A nanobody against the J domain of mouse DnaJ homolog subfamily C member 1

The starting design was a nanobody (VHH) that sat against the J domain of mouse DnaJ homolog subfamily C member 1, mainly through its CDR3 loop. Every structure and outcome here came from computation, and nothing was measured in an assay.

Target sequence: EEVQLNFYEFLGVQQDASSADIRKAYRKLSLTLHPDKNKDENAETQFRQLVAIYEVLKDDERRQRYDDVLINGL

Starting design: EVQLVESGGGLVQPGGSLRLSCAASGFTFSDNWMSWVRQAPGKGLEWIGRISTGGSTKYNPSLKSLVTISRDNSKNTLYLQMNSLRAEDTATYYCARGLPLLIGFDYWGQGTTVTVSS

The two are predicted to dock like this:
């Protein structure tokens, strides 16, 4: 069964979260999902997803594009 | 360096069909969900649909009967087949790389323009 989360739901923050809140959520999750601590067979994939999400949301222009798509059709 | 290059756009008459391609490079294409989005002049971005790594598709309900997304992993290429085109389908069409089980995209291309006009 496919479960689909948006990037904000993956981080556990609201869509209107501040950049500071996003950074805090990223740091918290990176500690728990890092392959050194996370021995789940999907650990590397989970961590790469976390990094990709943060790279989009930390950049104001990429975040705006993501938000536009989220509002208009996702 | 992730690159997504759309092609196949152009002028088409109402009622016509068109197949767009997206050539992917710089990442393992077969490991990524892929999507198509479009933007009509003066309008916001509109999601068309996505295809999972296993080929499962999901479409915007308003476009479901008009479009088909497919992929050829041996060619690192994503496709969008559009049928029964109308003037309101005039837009720039973009392919985008998604993450498995997540809504949204981390990279997208420059787009290819489709104009539907008699």
């Amino acid at each position: 069964e496919e479960v689909q989360l948006n990037f904000y739901e993956f981080l556990g923050v609201q869509q209107d979260a501040s950049s500071a809140d996003i950074r805090k959520a990223y740091r918290k999750l990176s500690l728990t999902l890092h392959p050194d601590k996370n021995k789940d067979e999907n650990a590397e994939t989970q961590f790469r997803q976390l990094v990709a999400i943060y790279e989009v949301l930390k950049d104001d222009e990429r975040r705006q594009r993501y938000d536009d798509v989220l509002i208009n059709g996702l | 360096e992730v690159q997504l290059v759309e092609s196949g756009g152009g002028l088409v008459q109402p009622g016509g069909s068109l197949r767009l391609s997206c050539a992917a490079s710089g990442f393992t294409f077969s490991d990524n969900w892929m999507s198509w989005v479009r933007q009509a002049p003066g309008k916001g971005l509109e999601w068309i649909g996505r295809i999972s790594t296993g080929g499962s598709t999901k479409y915007n309900p308003s476009l479901k009967s008009l479009v088909t997304i497919s992929r050829d992993n041996s060619k690192n290429t994503l496709y969008l087949q559009m049928n029964s085109l109308r003037a309101e389908d005039t837009a720039t069409y973009y392919c985008a790389r998604g993450l498995p089980l997540l809504i949204g995209f981390d990279y997208w291309g420059q787009g290819t323009t489709v104009t539907v006009s008699s």

Numbering runs sequentially along each chain, not by an antibody scheme. In CDR3, Leu102 lay among target Leu5, Phe7, Phe10, Gln49 and Ile53, while Leu99 rested on target Phe7 and Ala52. Binder Leu101 and Ile103 paired their backbones with that of Leu5, in a target loop. Framework residues Leu45, Trp47 and Trp108 met the target between Arg65 and Leu74, and CDR1 Trp33 touched target Gln4.

1. Changing binder Leu102 to Asn reduced predicted binding. The leucine had occupied the largely nonpolar patch around target Phe7, Phe10 and Ile53. The mutant could not be placed reliably, but a polar amide was probably a poor match for that surface.

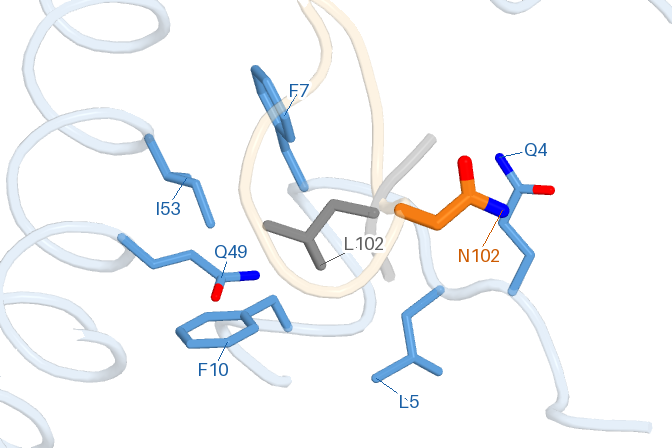
Binder Leu102 (old side chain, gray) to Asn (new, orange), with target residues including Phe7, Phe10 and Ile53 in blue. Only one of the repeated predictions is pictured each time, with dashes for its possible hydrogen bonds; a bond that most other predictions lack is treated as absent in the text.

2. Binder Leu102 to His was computed to be unfavorable. No dependable arrangement of the complex emerged. A flat, polar ring presumably could not reproduce the fit of leucine's branched hydrocarbon, and the starting design was kept.

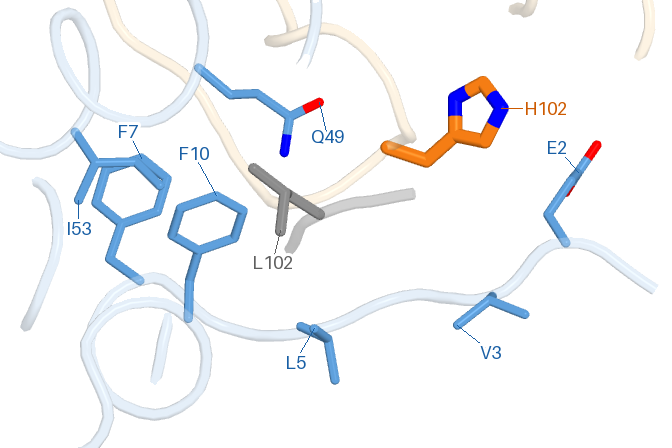
Binder Leu102 to His, beside target Leu5, Phe7, Phe10 and Ile53.

3. Binder Asp106 to Met, in CDR3, gave a poorer predicted binder. The aspartate's backbone had hydrogen-bonded to target Arg62, and the mutant's placement was uncertain. Methionine has the same backbone groups, so losing a negative charge near the arginine may have been the cost.

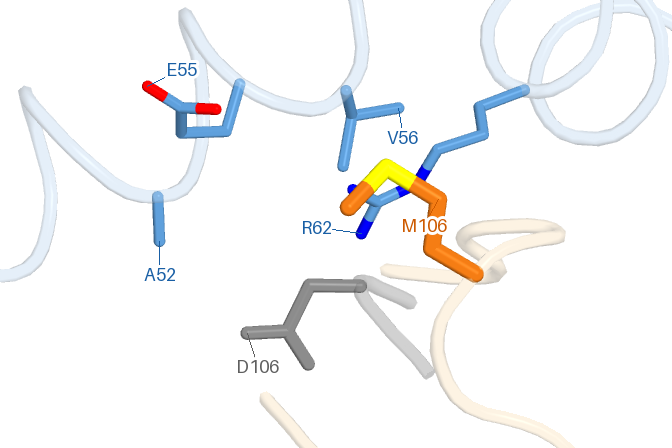
Binder Asp106 to Met, laid onto the earlier design's pose, with target Glu55, Val56 and Arg62.

4. Binder Ser56 to His, in CDR2, left predicted binding essentially unchanged. Neither side chain kept up a contact with the target, so the larger ring apparently had nothing to add. Serine stayed.

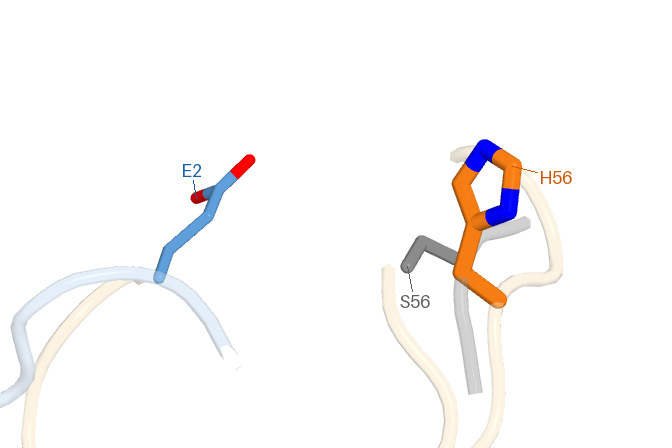
Binder Ser56 to His, shown with target Glu2.

5. Binder Ile103 to Phe, in CDR3, was predicted to be harmless. Isoleucine had lain against target Gln4, Leu5, Asn6 and Leu74, whereas the ring met Val69 and Leu70. The backbone hydrogen bonds to target Leu5 and Tyr66 survived, and binder Val37 and Trp47 gained contact with target Val69. This looked like an even trade, and it was not carried forward.

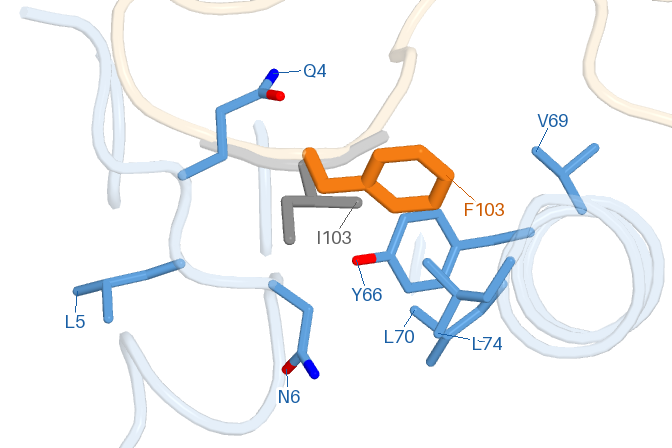
Binder Ile103 to Phe, among target Leu5, Tyr66, Val69 and Leu70.

6. With binder Ser56 changed to Gly, the modelled interaction was about as strong as before. Glycine also made no lasting contact, consistent with a position outside the interface. The starting design remained the best design so far.

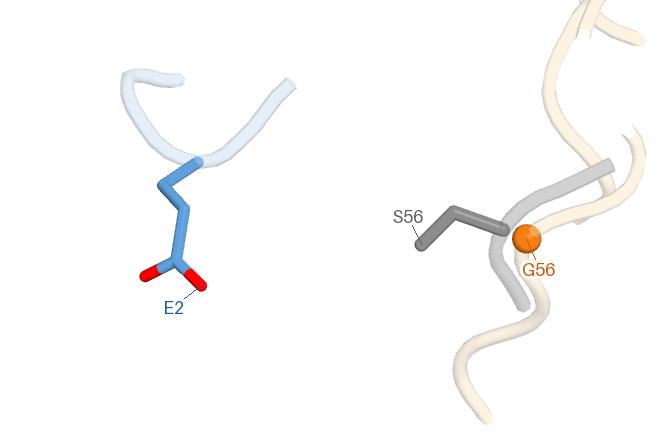
Binder Ser56 to Gly, shown with target Glu2.

7. Binder Ser52 to Lys, in CDR2, improved predicted binding. Serine had no regular partner, while the longer lysine just reached target Glu1 and Glu2. Attraction between its positive charge and this acidic end of the chain was a likely cause. The mutant became the best design so far.

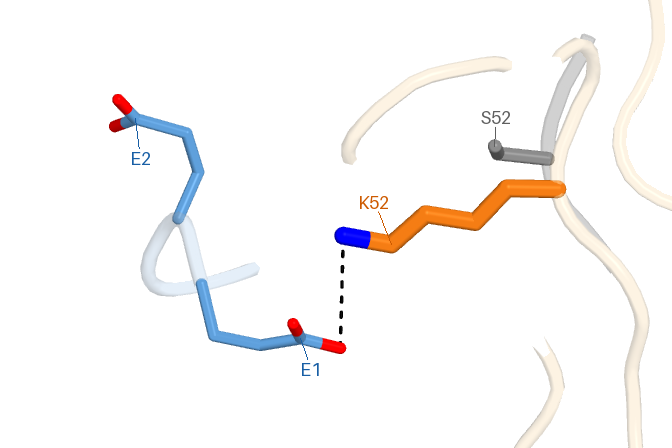
Binder Ser52 to Lys, with target Glu1 and Glu2.

8. Binder Phe105 to Val, in CDR3, was computed to be neutral. The ring had rested on target Val69, and the valine only grazed target Phe7 and Tyr66. A large aromatic group therefore seemed optional here, but with nothing gained, phenylalanine was retained.

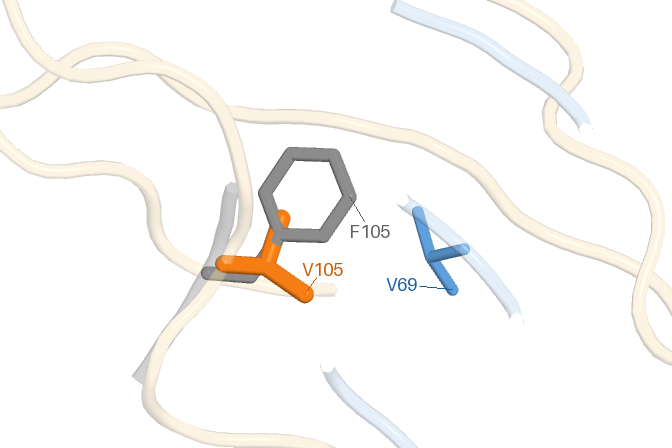
Binder Phe105 to Val, with target Val69.

9. Changing binder Leu102 to Asp made the modelled interaction much weaker. Leucine had filled its nonpolar patch and, in this background, hydrogen-bonded through its backbone to target Gln4. The mutant had no trustworthy position on the target. Burying a carboxylate among hydrophobic side chains would strip it of water with little compensation, which could explain the large loss.

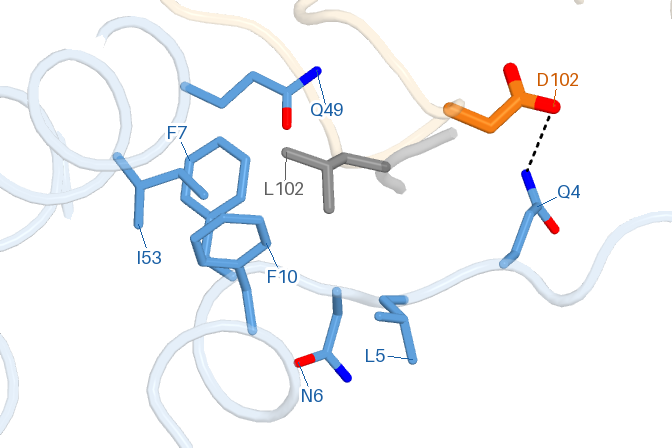
Binder Leu102 to Asp, with target Gln4, Phe7, Phe10 and Ile53.

10. Binder Trp33 to Ser, in CDR1, made no clear difference to predicted binding. Its contact with target Gln4 disappeared, as did the backbone bond between binder Leu101 and target Leu5. In possible compensation, binder Leu45 met target Arg65, and binder Trp47 formed a backbone-to-backbone hydrogen bond with target Asn72. Tryptophan was kept.

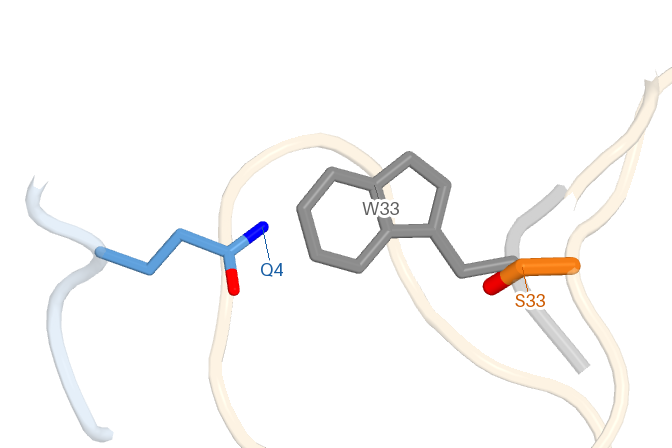
Binder Trp33 to Ser, with target Gln4.

11. Binder Leu101 to Asn, in CDR3, was computed to be favorable. Leucine had leaned on target Glu2 and shared a backbone hydrogen bond with Leu5, while asparagine only brushed Glu2, Gln4 and Leu5. These lighter contacts did not explain the gain, though an amide may have suited the polar surroundings better. Asn101 joined Lys52 in the best design so far.

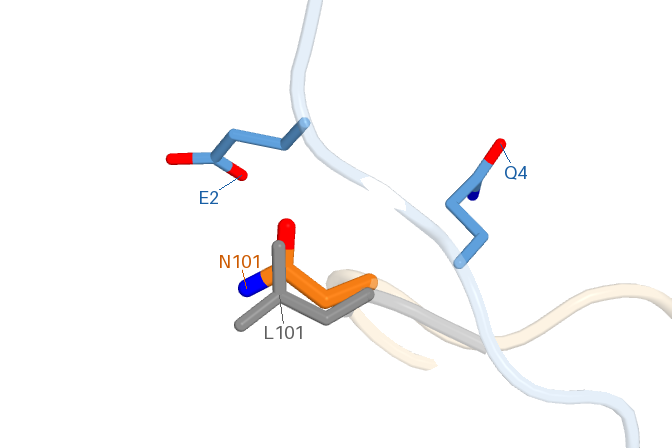
Binder Leu101 to Asn, with target Glu2 and Gln4.

12. After binder Pro100 was changed to Gln, predicted binding held about level. This CDR3 position hydrogen-bonded to target Gln49 through its backbone with either residue, suggesting that the bond did not need proline's rigid ring. The change was not adopted.

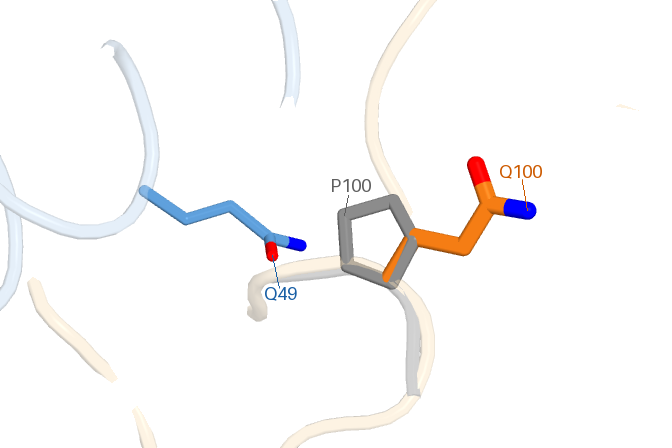
Binder Pro100 to Gln, with target Gln49.

13. Binder Gly104 to Trp, in CDR3, was predicted to be very harmful. Even without a side chain, glycine had been within touching distance of target Phe7, Tyr66, Val69 and Leu74. The mutant complex could not be modelled with confidence, plausibly because there was no room for an indole ring.

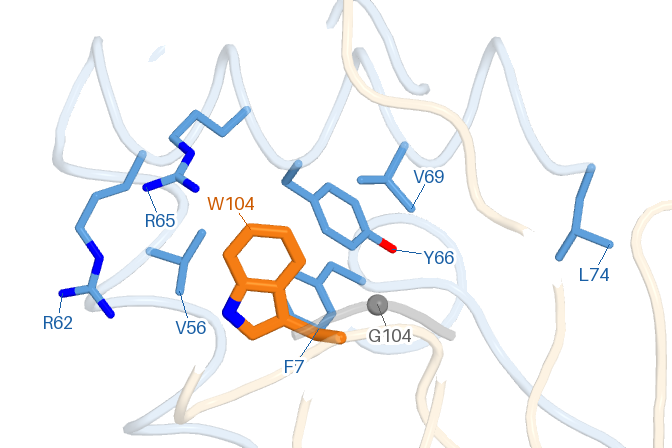
Binder Gly104 to Trp, with target Phe7, Tyr66, Val69 and Leu74.

14. Binder Ile103 to Phe, now alongside Lys52 and Asn101, gave a far poorer predicted binder. As in mutant 5, the ring exchanged isoleucine's partners for target Val69 and Leu70, and the backbone bonds held. This time binder Leu102 lost its packing against target Phe7, which may have outweighed new contacts from binder Trp33 to target Gln4 and binder Leu45 to target Arg65. Tolerance in one background had not transferred to another.

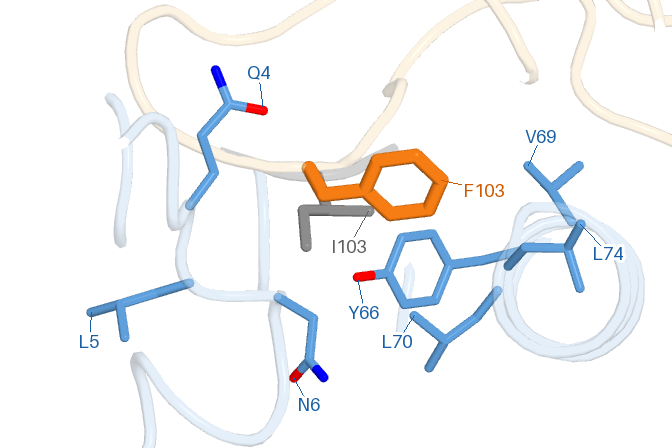
Binder Ile103 to Phe, with target Gln4, Leu5, Val69 and Leu70.

15. Binder Ile103 to Tyr left predicted binding roughly unchanged. Tyrosine kept the backbone bonds and the contacts with target Asn6 and Leu74, and swapped packing on Gln4 and Leu5 for Leu70. It also hydrogen-bonded to the backbone of target Leu74, so its hydroxyl may be why it fared better than phenylalanine in this background. Isoleucine stayed.

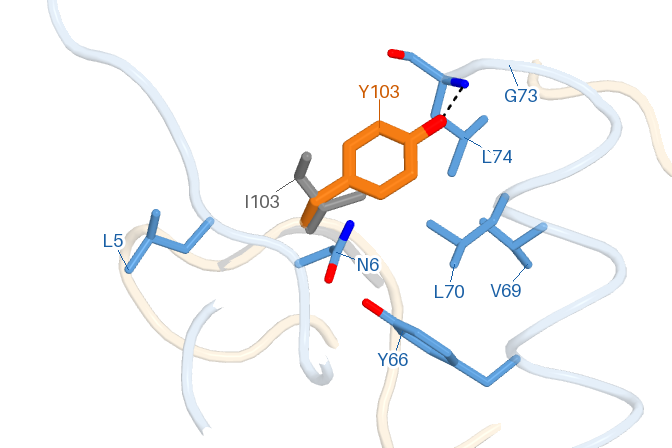
Binder Ile103 to Tyr, with target Asn6, Tyr66, Leu70 and Leu74.

16. Changing binder Ile103 to Leu weakened the modelled interaction. Leucine preserved the backbone bonds and most of the packing, but no longer lay against target Leu74. Binder Trp33, Leu45 and Trp47 gained contacts, yet Leu102 again lost its hold on target Phe7. That loss accompanied both unfavorable results at position 103, suggesting that this side chain helped seat its neighbor.

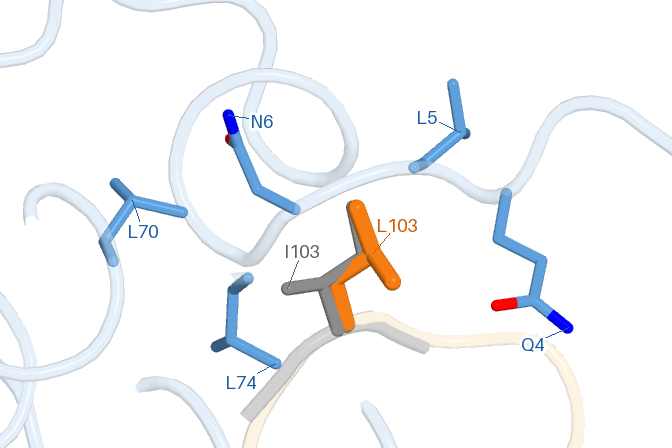
Binder Ile103 to Leu, with target Gln4, Leu5, Asn6 and Leu74.

17. Binder Leu102 to Gly sharply reduced predicted binding. It removed the side chain that had reached target Leu5, Phe7, Phe10, Gln49 and Ile53, and no reliable complex was obtained. Glycine probably left the patch unfilled and may also have loosened the loop.

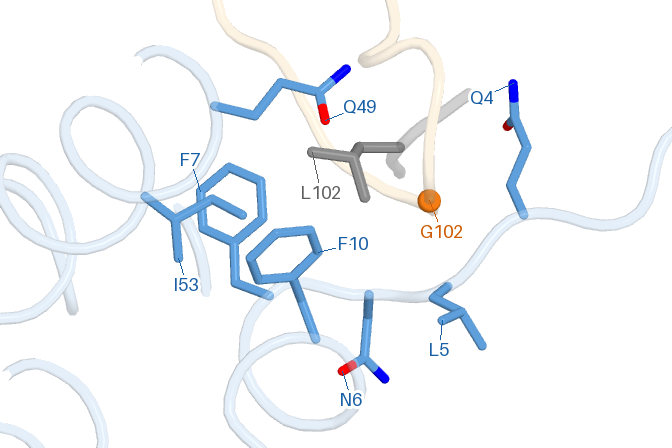
Binder Leu102 to Gly, with target Leu5, Phe7, Phe10 and Ile53.

18. Binder Asn32 to Tyr, in CDR1, was predicted to be helpful. Neither residue touched the target consistently, and binder Leu45 lost its contact with target Val69, so the contacts offered no explanation. An indirect effect on loop shape was possible. The change was carried forward.

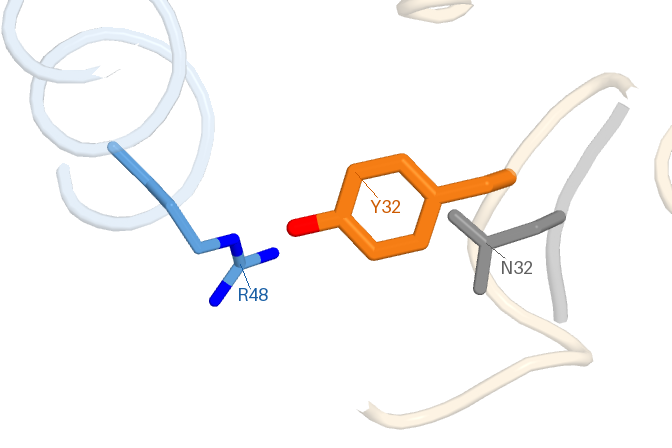
Binder Asn32 to Tyr, shown with target Arg48.

The best design overall combined Asn32 to Tyr, Ser52 to Lys and Leu101 to Asn. It was a far better predicted binder than the start, and its interface, modelled with confidence, included a salt bridge between binder Lys52 and target Glu2.

Final design: EVQLVESGGGLVQPGGSLRLSCAASGFTFSDYWMSWVRQAPGKGLEWIGRIKTGGSTKYNPSLKSLVTISRDNSKNTLYLQMNSLRAEDTATYYCARGLPNLIGFDYWGQGTTVTVSS

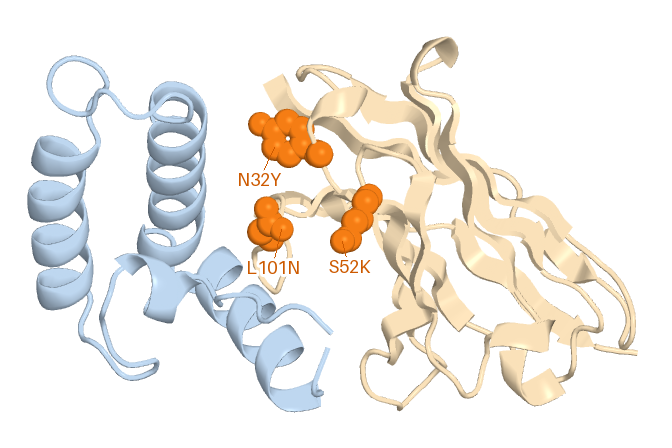
The whole final complex, with the target pale blue, the binder pale orange and side chains that differ from the start as orange spheres.

Against this target, the predictions favored a CDR3 that set Leu102 into the nonpolar patch around target Phe7, Phe10 and Ile53. Beside it they favored Ile103, with tyrosine as a tolerated alternative, holding backbone bonds to target Leu5 and Tyr66, and the small Gly104 where space appeared tight. Binder Leu99 covered target Phe7 and Ala52, while Trp47, Phe105, Tyr107 and Trp108 extended the interface over the target's last helix and tail.

Around that core, the predictions favored complementary charge, with binder Lys52 facing target Glu2 and binder Asp106 near target Arg62. They also preferred Asn101 and Tyr32, for reasons the contacts left open. Binder positions 33, 56, 100 and 105 accepted the replacements tried. The changes to avoid were a polar, charged or absent side chain at 102, bulk at 104, methionine at 106, and leucine or phenylalanine at 103 once Lys52 and Asn101 were in place.